The target was a DUF484 domain-containing protein from Alteromonadaceae, possibly a single domain of it. Its site was a largely helical surface where aliphatic side chains lay among lysines and other polar residues.

Target sequence: MNEASGQQKSQLDDTSSFAEPDGLTEQQVAIYLAKHPEFFVKHPALLEQLQLPHAQKGSVSLVERQSEQLRQKVRLLNSKLTQLISIAKQNEAIYRIYADLNLRVLKCSDISSVQYVLEDVMQEQLNLSSVALKPYKGAFALPEIQRKLFAEKRFKDEAFFFGRLSEHEKKLLFSDQQAESVALLRLGDNGELGILAIGSNDPGHFNPDMDTLLITQLQQFLSILLPKLLAY

The starting design was a 76-residue minibinder: SSDEEEAAANARLVAKLLRAIDKFLKKAGASKEEYEETVNRVKEWQGYFFVRQKKKTRKTIREIIELLTDDGDLDN

Folding the sequences together gives this model.
Amino acid sequence: MNEASGQQKSQLDDTSSFAEPDGLTEQQVAIYLAKHPEFFVKHPALLEQLQLPHAQKGSVSLVERQSEQLRQKVRLLNSKLTQLISIAKQNEAIYRIYADLNLRVLKCSDISSVQYVLEDVMQEQLNLSSVALKPYKGAFALPEIQRKLFAEKRFKDEAFFFGRLSEHEKKLLFSDQQAESVALLRLGDNGELGILAIGSNDPGHFNPDMDTLLITQLQQFLSILLPKLLAY
Amino acid sequence: SSDEEEAAANARLVAKLLRAIDKFLKKAGASKEEYEETVNRVKEWQGYFFVRQKKKTRKTIREIIELLTDDGDLDN
Repeated sequence: MNEASGQQKSQLDDTSSFAEPDGLTEQQVAIYLAKHPEFFVKHPALLEQLQLPHAQKGSVSLVERQSEQLRQKVRLLNSKLTQLISIAKQNEAIYRIYADLNLRVLKCSDISSVQYVLEDVMQEQLNLSSVALKPYKGAFALPEIQRKLFAEKRFKDEAFFFGRLSEHEKKLLFSDQQAESVALLRLGDNGELGILAIGSNDPGHFNPDMDTLLITQLQQFLSILLPKLLAY
Repeated sequence: SSDEEEAAANARLVAKLLRAIDKFLKKAGASKEEYEETVNRVKEWQGYFFVRQKKKTRKTIREIIELLTDDGDLDN
């Protein structure tokens, strides 16, 4: 703000013969140019003479600088469009995998078949490390004390838990399979039917901010299916 | 909000994106080929299902709009 300050006496060493405007500030120039958009139309030779600093060329005309900035924005736009298309393609691919999973699960007639389909899809198609369906009935049901532990420690009145489990909890759900991040889903309207656990070797994969649309649909499908299978 | 209100809000955001792209490409003096290529990429994107990761998609759309609407577009 002090470019026209009284300490600019060394700038008065210019021996220019025309009378300089005294106290002309950068702000005054900017205001004038903003109010007079025709200025450079009236002074085309000045526009061609103006040189701007440039990281690669040393200096360039004002017009060249503006053109380069617009070209850079076009390149960034194309990069962002590629990003947007990539997100959409990944979402469609995952949606199709879950749609097939839901159809295959609906055709299952027992819990073992459901577990097999879940393993095939989660481990082979989605490249996740582990998956375990733990109904509260049957040979592999969690003991009641462990059900209460997960409800109180992990779910805490929520339908889902996303995060890291202790080694003891992982052994209870996945036996010896690895899981650096886990999704836990309560099955049933009140969590009364069981737990679905899904693990990933990527510690950032299952996190509290993840999109839950497709996992919620799976949770709902299993919540409808399990009472029909457990009644055997 | 209802699914209809969310869908309407998303449609308005997409319309704002398309207008920002059109305005910017005309300002930048894009060739006919550059304009058509960009439009085709937007059409390709619109052809995919928009069923999940809506927050991430909306964030990316807003980033593009912000990129294309600089100080010159925000002056009154």

All structures and binding outcomes here were computed, not measured.

At the start, the binder's first helix lay against target residues L70 to L77. Its second helix ran from target R71 to Y95, a loop reached N91 and L214, and its third helix returned along I87, L84, K80 and K73. Mutations always refer to the binder, and the starting design served as the first running best.

Relative to the running best, F24W/I64W made the predicted interaction far weaker. F24 in the first helix had rested on target L70, K73 and V74, and I64 in the third on K80 and L84. The mutant had no reliable pose. Tryptophan may have been too bulky, though either position could have been responsible.

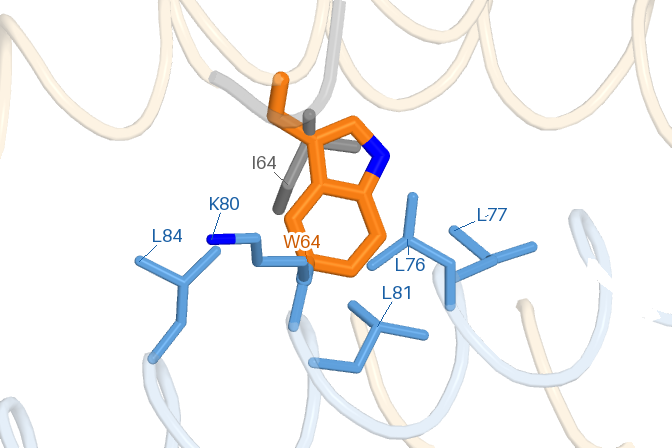
I64W near target L77, K80, L81 and L84, with the old side chain gray, the new one orange and target residues blue. In every panel, a dashed line is a polar contact in that particular model; the text goes by what most predictions agree on, which may be fewer bonds.

Against the running best, Y48L/T60S likely tied on binding. In the second helix, L48 kept the tyrosine's contacts with target A88 and K89 but lost E92. In the third, S60 only grazed target K80 and L84, where threonine had packed against L84. Both smaller side chains seemed tolerable in this setting.

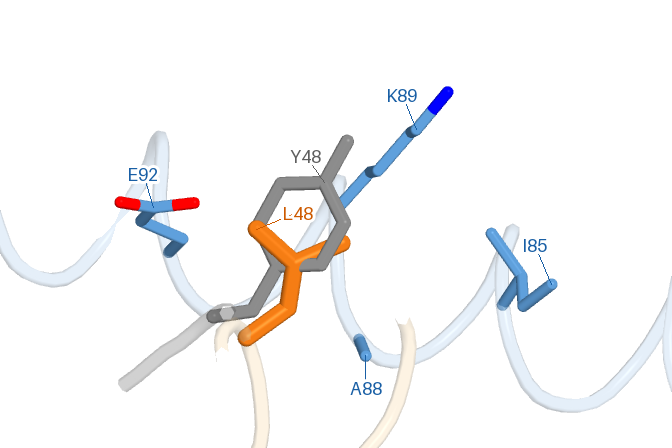
Y48L beside target A88, K89 and E92.

The loop mutation R52V was a predicted improvement and became the running best. Valine retained the backbone hydrogen bond to target N91 and the contact with L214, while trading packing on I94 for N91. Binder Q53 also gained a hydrogen bond to N91. A compact, uncharged side chain apparently suited this partly hydrophobic patch better than arginine.

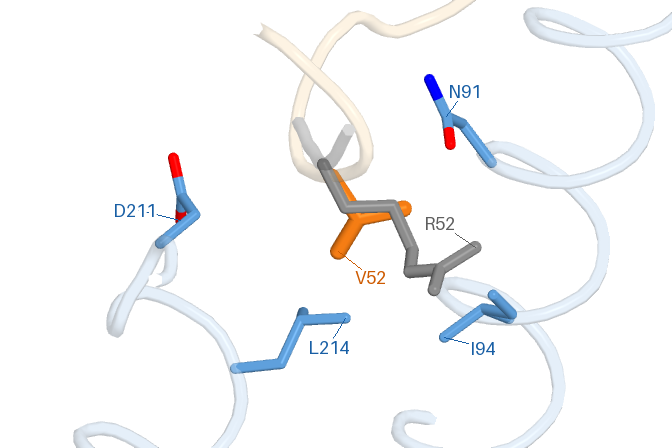
R52V beside target N91, I94 and L214, with the old binder overlaid on the new pose.

I21S/W45Y left the modelled interaction neither stronger nor weaker. Serine in the first helix largely gave up contact with target L77, while tyrosine in the second kept L84 and I85 and added A88. Binder L25 and T38 made new contacts, perhaps offsetting the loop's lost hydrogen bonds to target N91.

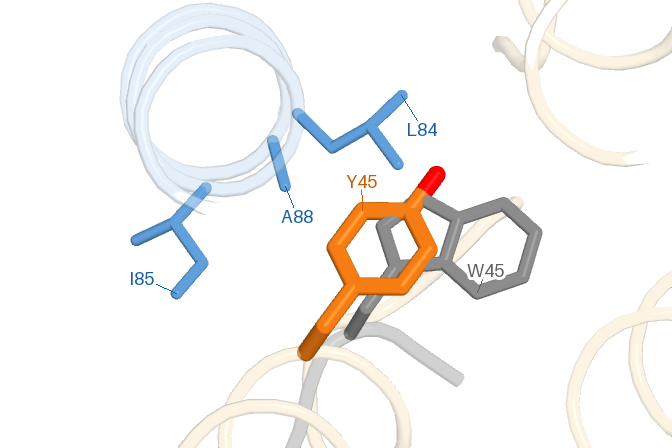
W45Y beside target L84, I85 and A88.

V51I likely tied with the running best. The loop valine had touched target L213, whereas isoleucine found no lasting partner, suggesting that this contact contributed little.

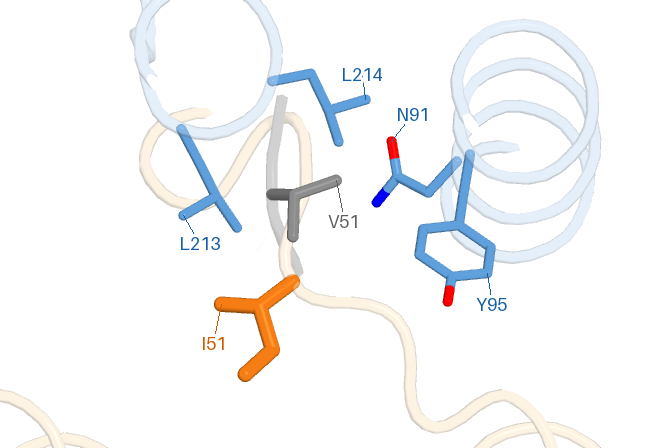
V51I near target Y95, L213 and L214.

Q53N, also in the loop, brought no predicted change. The shorter amide kept a hydrogen bond to target N91 but lost I87 and Q90. Packing against N91 and a backbone hydrogen bond to target D211 may have compensated.

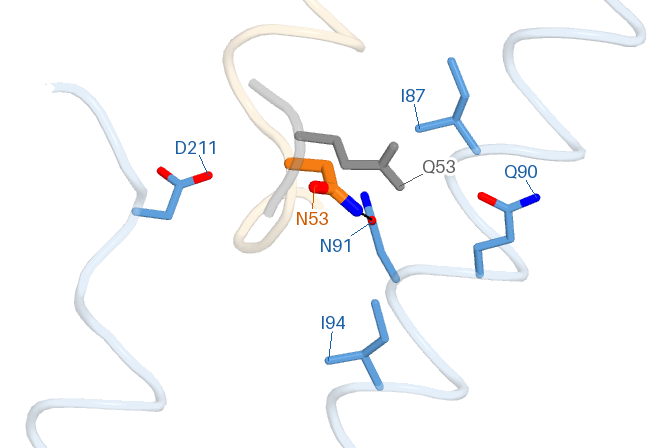
Q53N near target Q90, N91 and D211.

A28I/L67Q weakened the modelled interaction. Position 28 in the first helix still met target L70, although binder F24 no longer did. In the third helix, L67 had covered target L76 and L77, but glutamine reached only L76. A polar amide was plausibly a poor partner for two leucines, though its effect was not isolated.

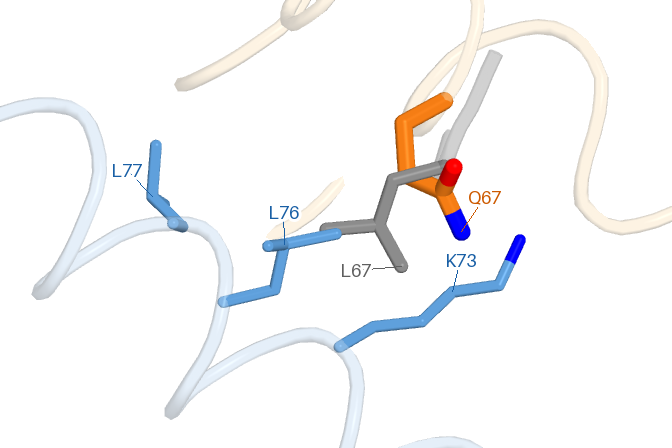
L67Q beside target L76 and L77.

R41H/T60V likely won on binding and became the running best. In the second helix, histidine kept a hydrogen bond to target N78 and packing on L81, lost the arginine's bonds to T82 and the N78 backbone, and added packing on N78 and I85. V60 met target Q83 and L84 as threonine had, with a methyl replacing the hydroxyl. Closer nonpolar packing at either position may have outweighed the lost hydrogen bonds, which included the loop's to target N91.

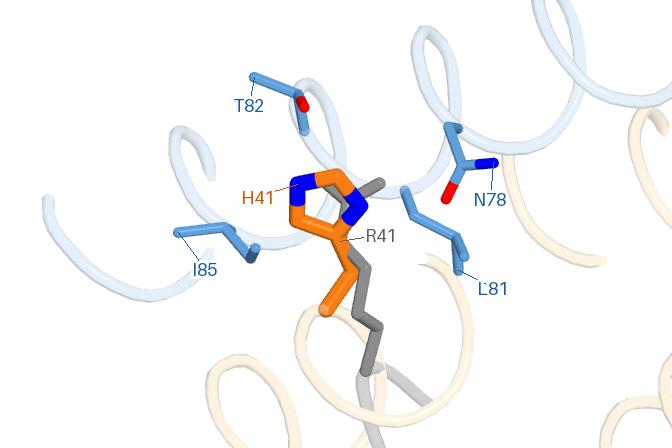
R41H beside target N78, L81, T82 and I85.

E34A/F49R was computed to make no appreciable difference. Alanine in the second helix gave up a salt bridge to target R71 and most contact with V74. F49, further along, had only brushed target E92, and arginine made no persistent contact. The bridge seemed dispensable, although a new one between binder E44 and target K89 may have masked its loss.

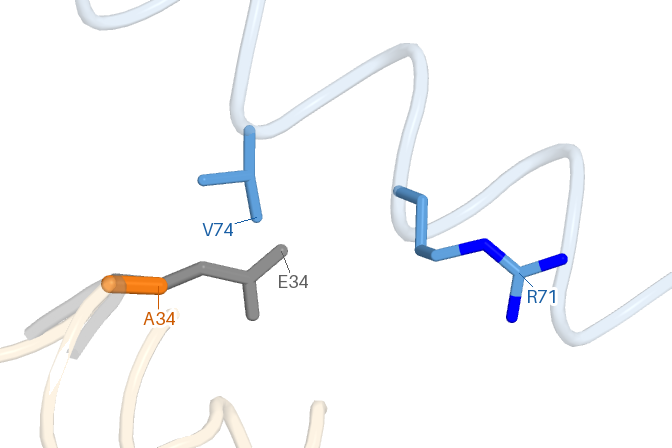
E34A near target R71 and V74.

F49N/E63Q left predicted binding about the same. N49 had no stable partner on the target. In the third helix, Q63 replaced the glutamate's salt bridge to target K80 with a hydrogen bond, so a neutral polar group appeared sufficient.

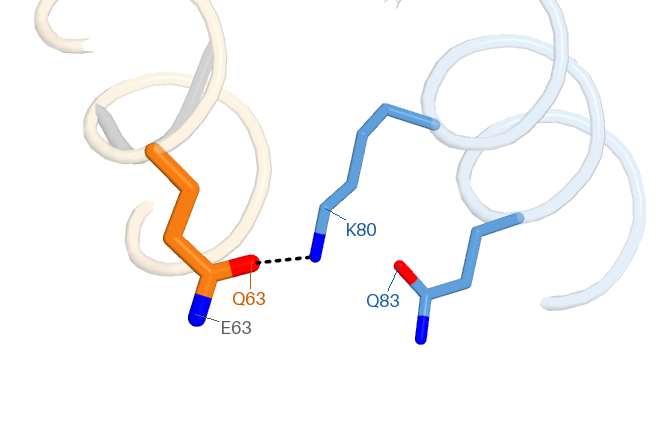
E63Q near target K80 and Q83, with the old binder overlaid on the new pose.

A28S/V60I likely tied with the running best. Serine preserved the contact with target L70, and isoleucine stayed on target L84 while exchanging Q83 for K80. The extra carbon at position 60 offered no evident advantage.

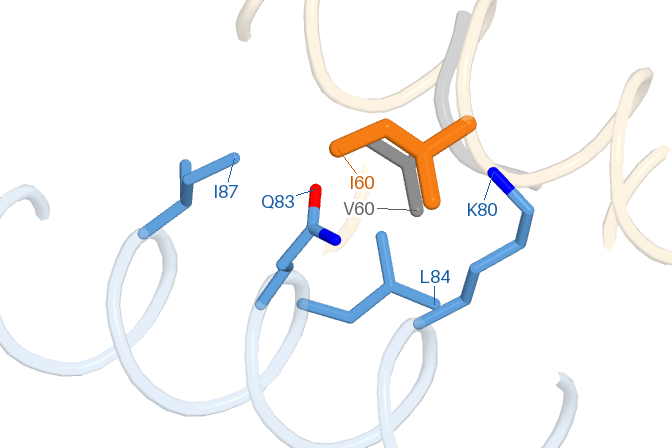
V60I beside target K80, Q83 and L84.

L17K/Q53R was a large predicted regression. L17 in the first helix had only skimmed target L84, and lysine made no steady contact. Position 53 moved from a faint contact with target D211 to faint ones with N91 and I94. Binder L68 also lost target L77. These contacts hardly explained so large a loss, though a charge at position 17 might have disturbed the binder's own helix packing.

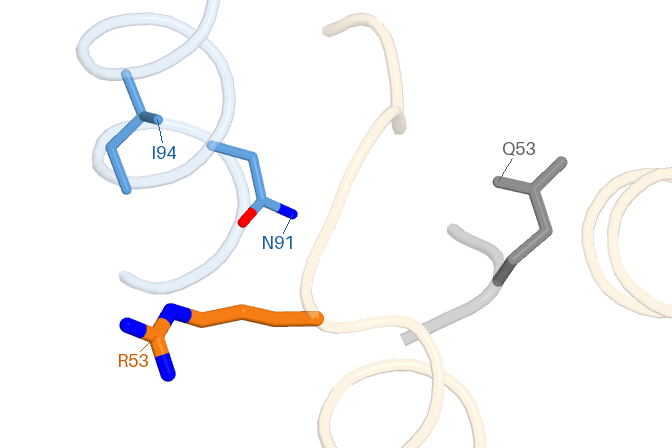
Q53R near target N91 and I94, with the old binder overlaid on the new pose.

F49H/I64W made the modelled interaction far weaker, leaving no dependable pose. F49 had been marginal at target E92, and mutants with arginine or asparagine there had held their ground. Both mutants carrying I64W had now lost their pose, suggesting that an indole could not fit where isoleucine met target K80 and L84.

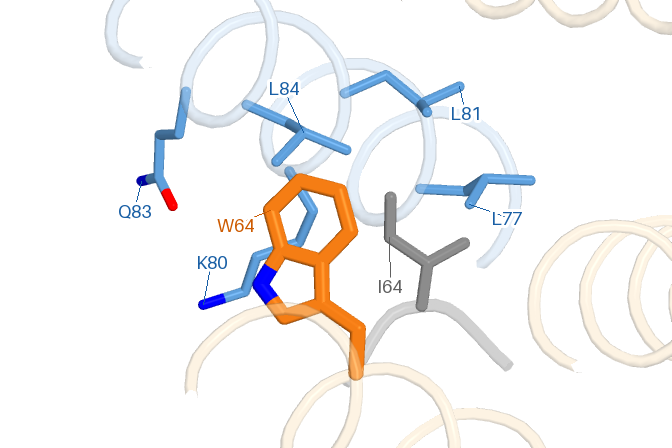
I64W near target K80, L81 and L84.

V51E/L67Q likely lost on binding by a wide margin. Position 51 went from grazing target N91 to grazing L213, bringing a charge near a hydrophobic residue. Q67 retained target L76 but lost K73 and L77, and binder E63 lost its packing on target K80. This second setback with L67Q implicated the leucine's coverage of L77, although V51E may have deepened the loss.

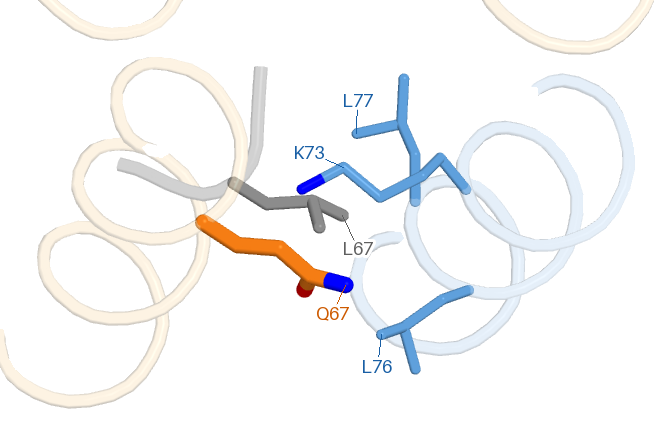
L67Q beside target K73, L76 and L77.

A30F/Y48F was a predicted improvement and became the running best. In the loop after the first helix, A30 had scarcely reached target R71, whereas phenylalanine packed against V74. F48 kept target A88 and E92, exchanged K89 for Y95, and gained a backbone hydrogen bond to N91. Binder W45 picked up target A88 and K89. Either new ring could have helped by covering nonpolar surface.

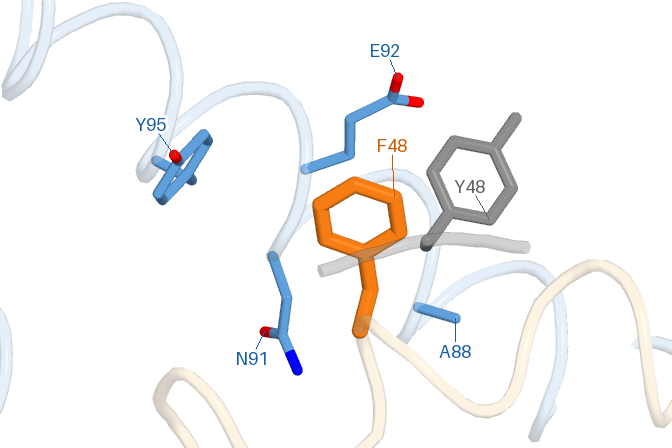
Y48F beside target A88, N91, E92 and Y95, with the old binder overlaid on the new pose.

F48L/K54L made the predicted interaction far weaker. L48 settled on target I85, A88 and K89, losing E92, Y95 and the bond to N91, while binder W45 lost A88, K89 and E92. At the start of the third helix, L54 touched target N91 and D211 but lacked the lysine's backbone hydrogen bond to D211. Leucine at 48 had been tolerated earlier, so the cost may have come from K54L or from disrupting the newer arrangement around F48.

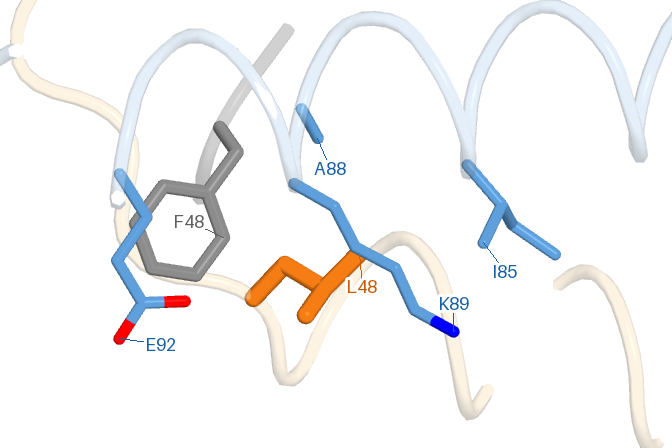
F48L beside target A88, K89 and E92, with the old binder overlaid on the new pose.

F48N/K54Y likely lost heavily on binding. The pose shifted, and asparagine made only glancing contact with target A88, K89 and E92. Y54 kept the backbone bond to target D211 but not the packing. As in the preceding mutant, both the ring at 48 and the positive charge near D211 were gone, so their contributions could not be separated.

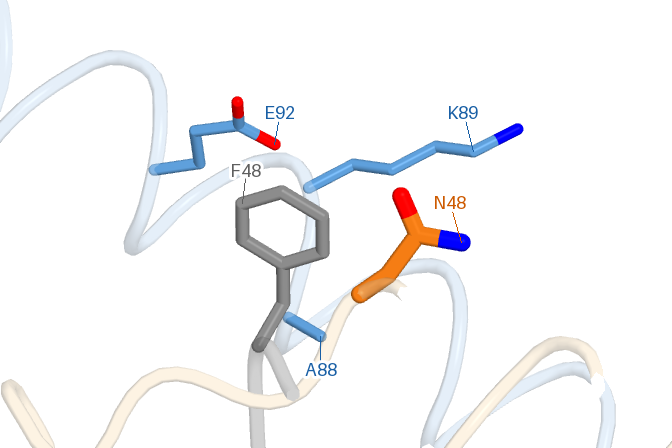
F48N near target A88, K89 and E92, with the old binder overlaid on the new pose.

The best design overall carried A30F/R41H/Y48F/R52V/T60V. It had a confidently modelled interface and was predicted to bind far better than the start.

Final sequence: SSDEEEAAANARLVAKLLRAIDKFLKKAGFSKEEYEETVNHVKEWQGFFFVVQKKKTRKVIREIIELLTDDGDLDN

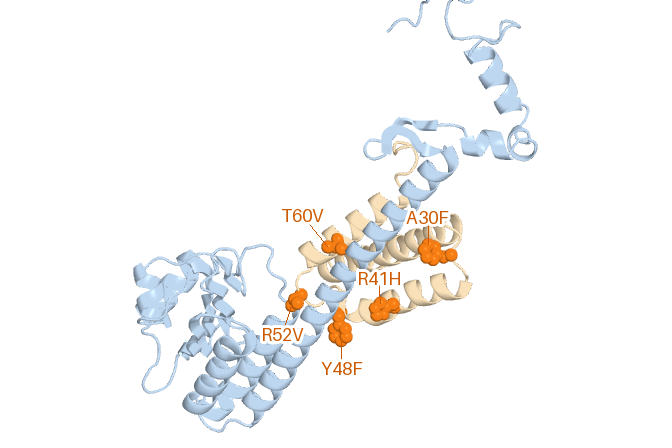
The final complex, with the target pale blue, the binder pale orange and side chains that differ from the start as orange spheres.

The predictions favored a binder that covered the target's helix with well-fitted nonpolar side chains. At one end, binder F24 and F30 met target V74. In the middle, aliphatic I64 lay on target K80, L81 and L84, with L67 and L68 on L77. At the other end, aromatic W45 and F48 covered target A88 and E92, with F48 reaching Y95. Compact V52 suited target N91 and L214, K54 adjoined target D211, and H41 and V60 were favored as a pair.

Binder positions 34, 49 and 63 tolerated substitution, and the salt bridges from 34 and 63 appeared replaceable. The predictions argued most consistently against tryptophan at 64, glutamine at 67, and replacing F48 and K54 together. With less certainty, since each occurred in only one double mutant, they also disfavored new charges at 17, 51 and 53.